# Substitutions in a minibinder against the xilA ketoreductase domain

A binder at this site has to cover a largely helical surface where aromatic and aliphatic side chains lie among polar and charged ones, burying the former without leaving the latter short of partners. The target is the ketoreductase domain of xilA, a highly reducing polyketide synthase from Penicillium crustosum, and the binder is a 64-residue miniprotein that meets it with two helices. All structures and binding effects described here are predicted by computation, and none is measured.

Target sequence: ASYILVGGLSPLGRCIIRWMVSRGAQHLSVWSRRGADNLSPEAAALINEMASQGVHIQIVTCDVSNREQVLRSMQDANSERAVRGVFNYAVSYQDISFDKMTADMFYQGMAAKVFGTKNLHEATANLPLDFFTMTSSLGTVYAFPTQSTYLAANNFLDYFARYRRQSGLPATTVSLGFIK

Starting binder: MSEKELDEIFGRDLLNYIRDHYERIREEIIRKYGGDEKIMNKALKKADKFFAQVFEIAEEDLSQ

Each mutant is built on and compared with the reference, the best design so far, which at first is the starting binder.

1. R24L and I25T alter neighbours on binder helix 1, where Arg24 rests on target Ala153 and Ile25 on target Tyr142. The predicted effect is strongly negative. The mutant cannot be placed reliably on the target, so there are no new contacts to interpret, and this pair alone cannot show which substitution is responsible.

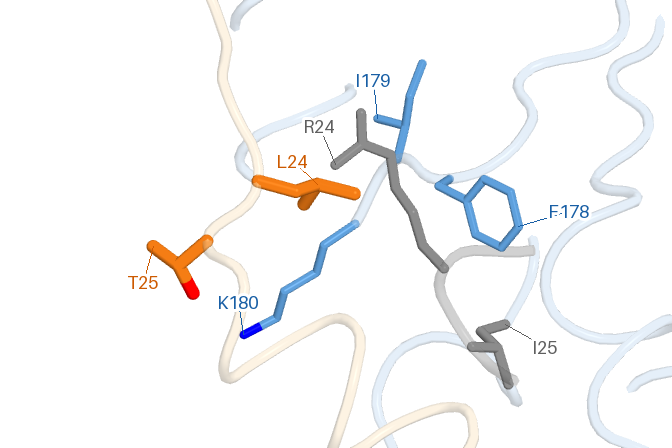
R24L and I25T, with the reference overlaid on the mutant's pose, showing old side chains in gray, new ones in orange and target Phe178, Ile179 and Lys180 in blue. Dashes in these pictures mark polar contacts in a single prediction; the text goes by what most predictions agree on, which may be fewer bonds.

2. Y17H and D20S replace a tyrosine that touches target Met110, Lys113, Val114, Asn154 and Phe156, and an aspartate hydrogen-bonded to target Asn155. This mutant underperforms in silico. The binder shifts, its His17 reaches only target Phe156, and its Ser20 has no lasting partner. Either the smaller ring or the missing hydrogen bond could account for the decline.

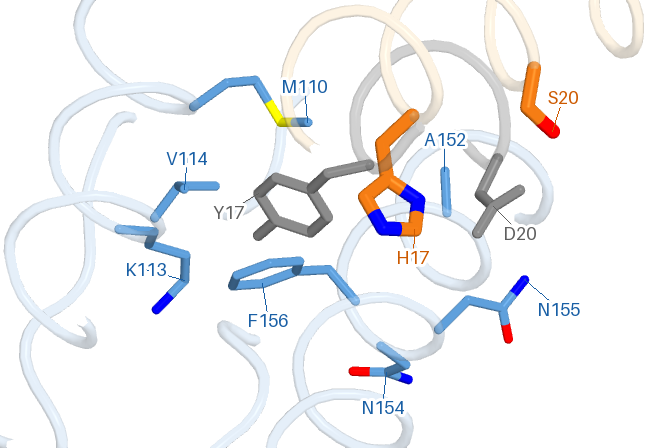
Y17H and D20S among target residues including Met110, Val114, Asn155 and Phe156.

3. D20R reverses the charge of the same binder aspartate, the partner of target Asn155. The modelled interface deteriorates. Arginine lies against the asparagine without hydrogen-bonding to it, which suggests that the position favors a short side chain able to make that bond.

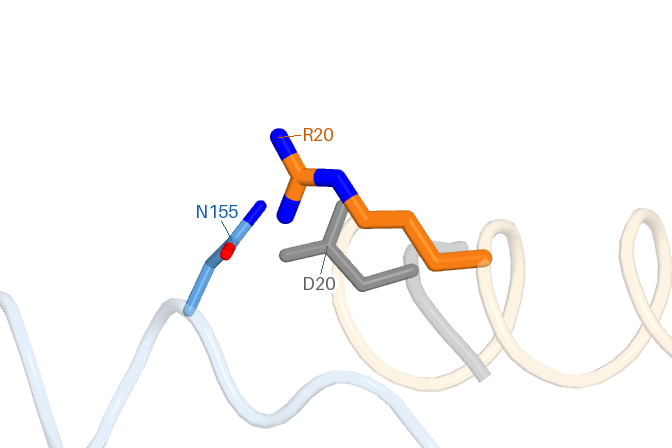
D20R beside target Asn155.

4. F51M and Q53Y fall on binder helix 2, where Phe51 meets target Phe106 and Gln53 only grazes target Ala103. Together they are expected to reduce affinity sharply. No dependable binding arrangement emerges. Losing the contact between the two rings is a plausible cause, but the added tyrosine may also contribute.

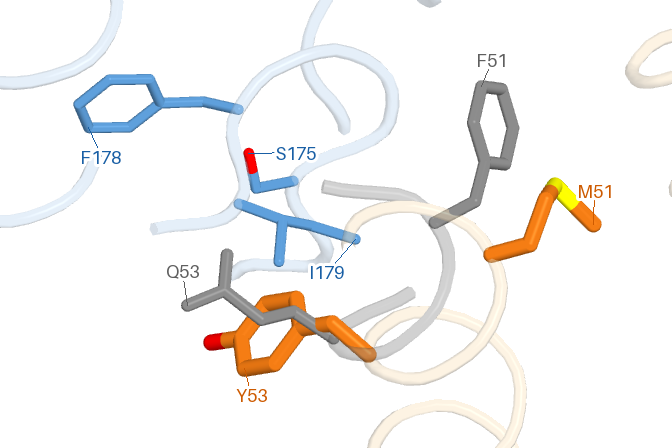
F51M and Q53Y, with the reference overlaid on the mutant's pose and target Ser175, Phe178 and Ile179 drawn.

5. R24L alone removes the binder arginine that rests on target Ala153. The predicted effect is about neutral. Leucine finds target Ser148 and Leu151, so the charge seems dispensable. The large loss in the first mutant therefore appears to involve I25T, alone or in combination.

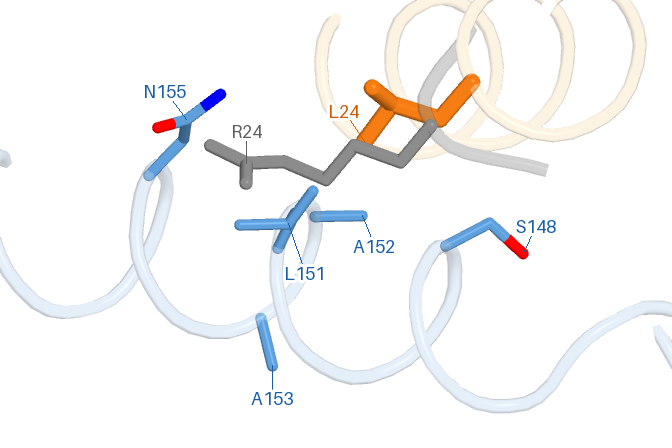
R24L with target Ser148, Leu151, Ala152, Ala153 and Asn155.

6. D13M replaces a helix 1 aspartate lying against target Phe156 and Tyr159. The modelled interface improves greatly, and this mutant becomes the reference. Methionine settles among target Phe156, Phe160 and Tyr163, while binder Ile9 also gains contact with that tyrosine. A carboxylate is costly to strip of water, and a flexible, nonpolar side chain probably avoids that cost while fitting closely against the rings.

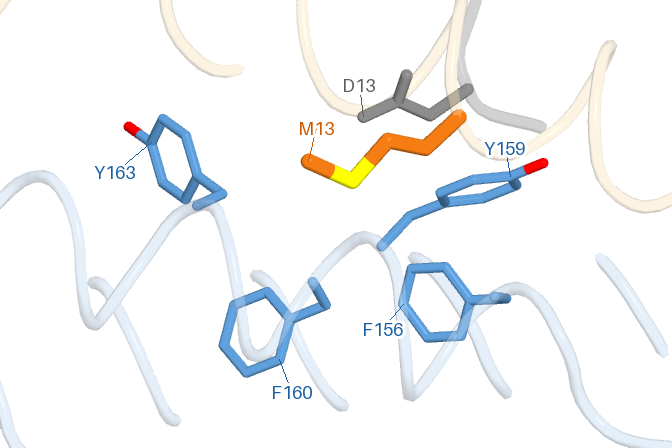
D13M with target Phe156, Tyr159, Phe160 and Tyr163.

7. K46R changes a helix 2 lysine that touches target Pro145. The mutant performs about as well as the reference in silico and is not retained. Arginine keeps the proline contact and adds a salt bridge to target Asp99, perhaps worth little because water competes for both charges.

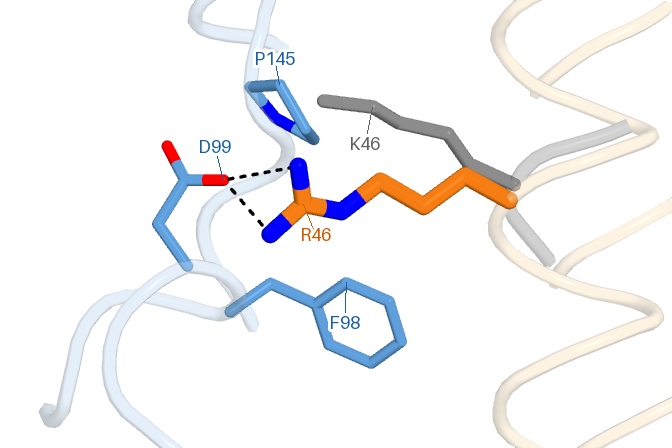
K46R near target Phe98, Asp99 and Pro145.

8. F51W and A58V enlarge two binder residues, Phe51 against target Phe106 and Ala58 against target Tyr107. The modelled interface deteriorates severely. The binder's placement becomes too uncertain to read contacts from. Helix 2 may have little room for extra bulk, though neither substitution is tested separately.

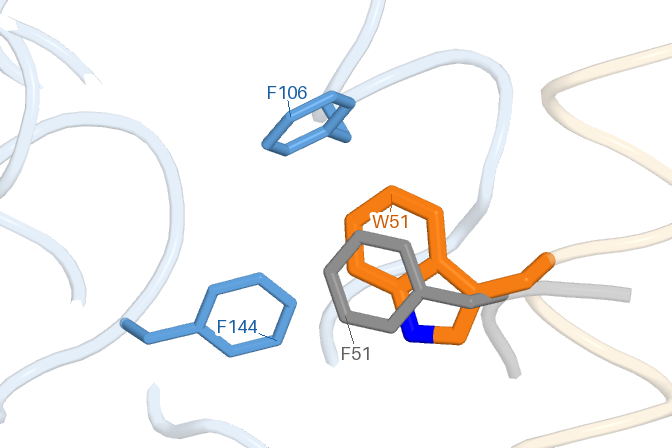
F51W with target Phe106 and Phe144.

9. H21A and I25T shorten two side chains on helix 1. Binder His21 touches target Met110 and Ala152 and hydrogen-bonds to target Tyr142, while binder Ile25 meets target Tyr142, Phe144 and Tyr150. The pair is expected to enhance affinity, and both substitutions enter the reference. The alanine makes only glancing contacts, and the threonine lies against target Pro145 with a backbone hydrogen bond to target Ser148. Binder Tyr17 and Asp20 both gain contact with target Ala152, so smaller side chains may let the helix seat differently. Neither substitution can take the credit alone, and the contrast with the first mutant suggests that the effect of I25T depends on its surroundings.

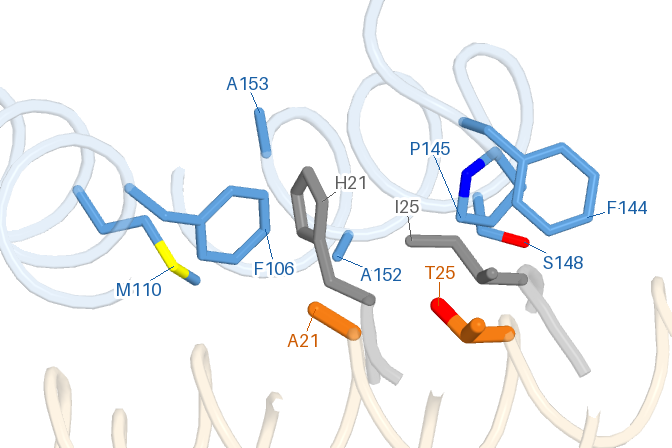
H21A and I25T among target residues including Met110, Phe144, Pro145, Ser148 and Ala152.

10. K46R returns on the new reference, where the binder lysine just brushes target Asp99. Predicted affinity is essentially unchanged, and lysine stays. This time arginine only skims target Phe98 and forms no salt bridge, consistent with a peripheral position.

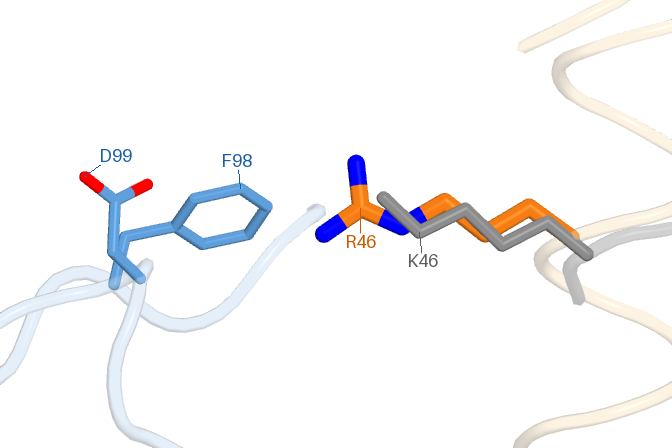
K46R near target Phe98 and Asp99.

11. L6S replaces a leucine near the start of helix 1 that leans on target Lys118 and Glu122. The mutant slightly outperforms the reference in silico and takes its place. Serine hydrogen-bonds to the glutamate, and binder Phe10 gains contact with target Tyr163. A small hydroxyl-bearing side chain may suit this charged edge a little better than a hydrocarbon.

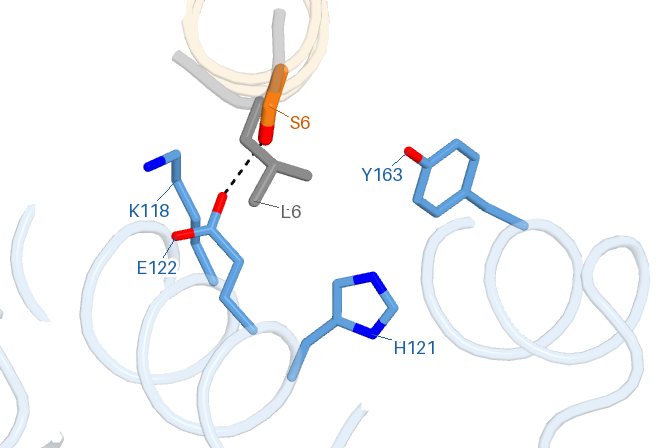
L6S with target Lys118, His121, Glu122 and Tyr163.

12. D20T removes the charge from binder Asp20, which touches target Ala152 and hydrogen-bonds to target Asn155. The modelled interface holds steady, and the reference keeps aspartate. Threonine preserves both interactions. Since the serine and arginine mutants each lack the hydrogen bond, that bond seems to matter more than the negative charge.

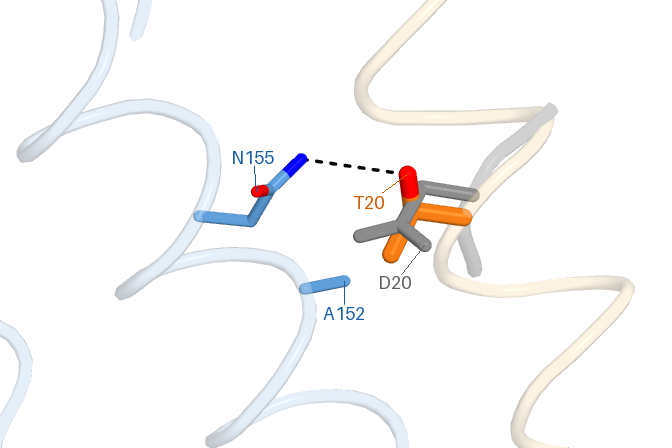
D20T beside target Ala152 and Asn155.

13. E28M exchanges a helix 1 glutamate that lies along target Phe144 and Pro145 and hydrogen-bonds to target Ser148. The predicted effect is negligible, and the substitution is not carried forward. Methionine keeps only a faint contact with the serine. The contacts do not explain why giving up so much costs so little.

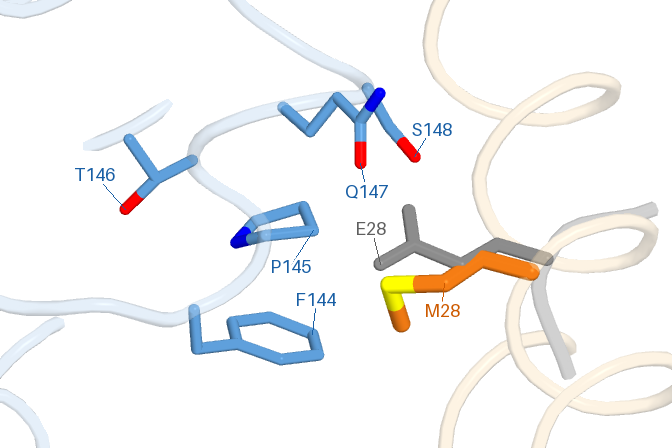
E28M alongside the target stretch from Phe144 to Ser148.

14. M13F and F50Y alter both helices. Binder Met13 sits among target Phe156, Tyr159, Phe160 and Tyr163, and binder Phe50 covers target Phe98, Thr102, Ala103 and Phe106. In silico the mutant roughly matches the reference, which stands. Binder Phe13 meets the same rings as methionine, while binder Tyr50 trades target Phe98 for hydrogen bonds to the target backbone at Met101 and Thr102. Both substitutions look tolerated, although opposing effects could be cancelling.

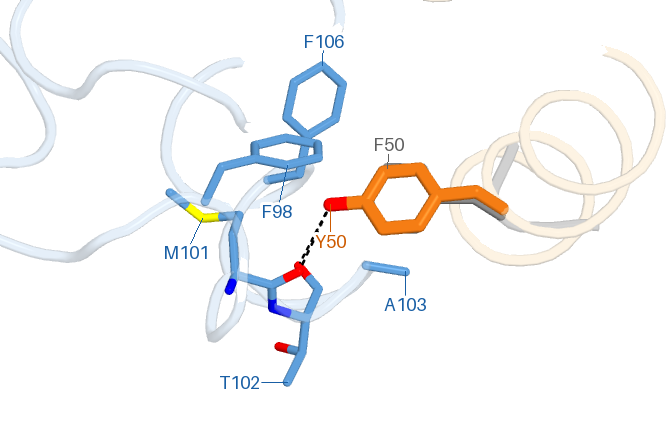
F50Y with target Phe98, Met101, Thr102, Ala103 and Phe106.

15. I9Y puts a ring in place of the helix 1 isoleucine that touches target Tyr163. The predicted effect is negative, so isoleucine remains. Tyrosine keeps that contact and adds a hydrogen bond to target Tyr159, but binder Phe10 loses target Tyr163 and binder Thr25 loses target Pro145. The larger side chain may disturb more packing than its hydrogen bond repays.

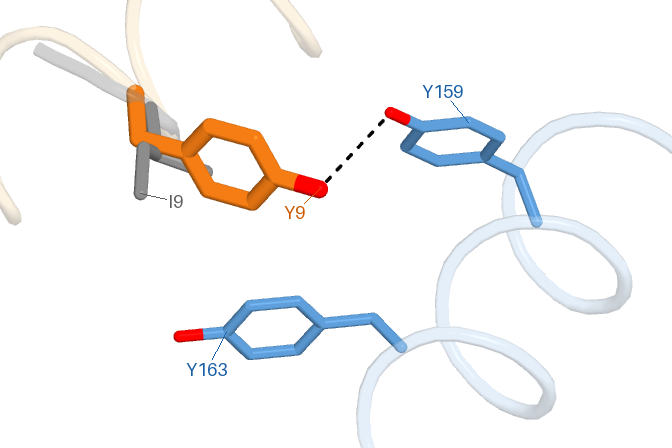
I9Y beside target Tyr159 and Tyr163.

The best design overall is mutant 11, which carries L6S, D13M, H21A and I25T and far outperforms the starting binder in silico, with a confidently predicted interface.

Final binder: MSEKESDEIFGRMLLNYIRDAYERTREEIIRKYGGDEKIMNKALKKADKFFAQVFEIAEEDLSQ

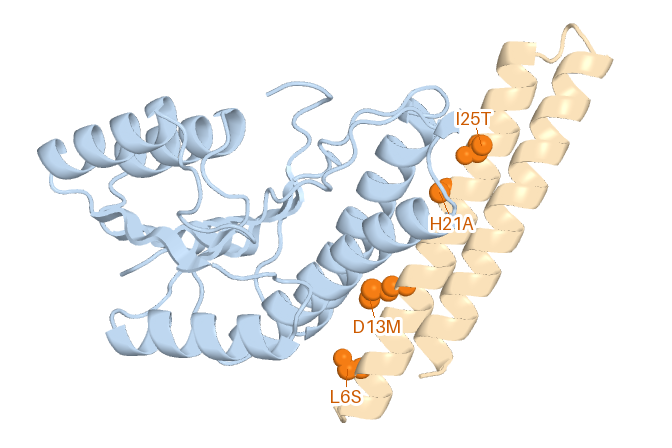
The whole final complex, with the target in pale blue, the binder in pale orange and side chains that differ from the start as orange spheres.

The predictions favor a continuous nonpolar face on binder helix 1, made of Ile9, Phe10, Met13, Leu14, Tyr17 and Ile18. It covers the target surface around Met110, Val114, Phe156, Phe160 and Tyr163. The clearest preference is at binder position 13, where the target's aromatic cluster calls for a hydrophobic side chain, methionine or possibly phenylalanine. On helix 2, binder Phe50, Phe51, Val54, Ile57 and Ala58 cover target Ala103, Phe106 and Tyr107.

Around this core, the models favor small or polar binder residues: serine at position 6 by a narrow margin, aspartate or threonine at 20 to hydrogen-bond with target Asn155, and alanine at 21 paired with threonine at 25. They argue against aspartate at 13, arginine at 20 and tyrosine at 9. They also suggest caution in changing binder Tyr17, Phe51 or Ala58, though that evidence comes only from paired substitutions. An extra salt bridge or hydrogen bond does not by itself raise predicted affinity, and the largest gain comes from matching nonpolar chemistry to the target's rings.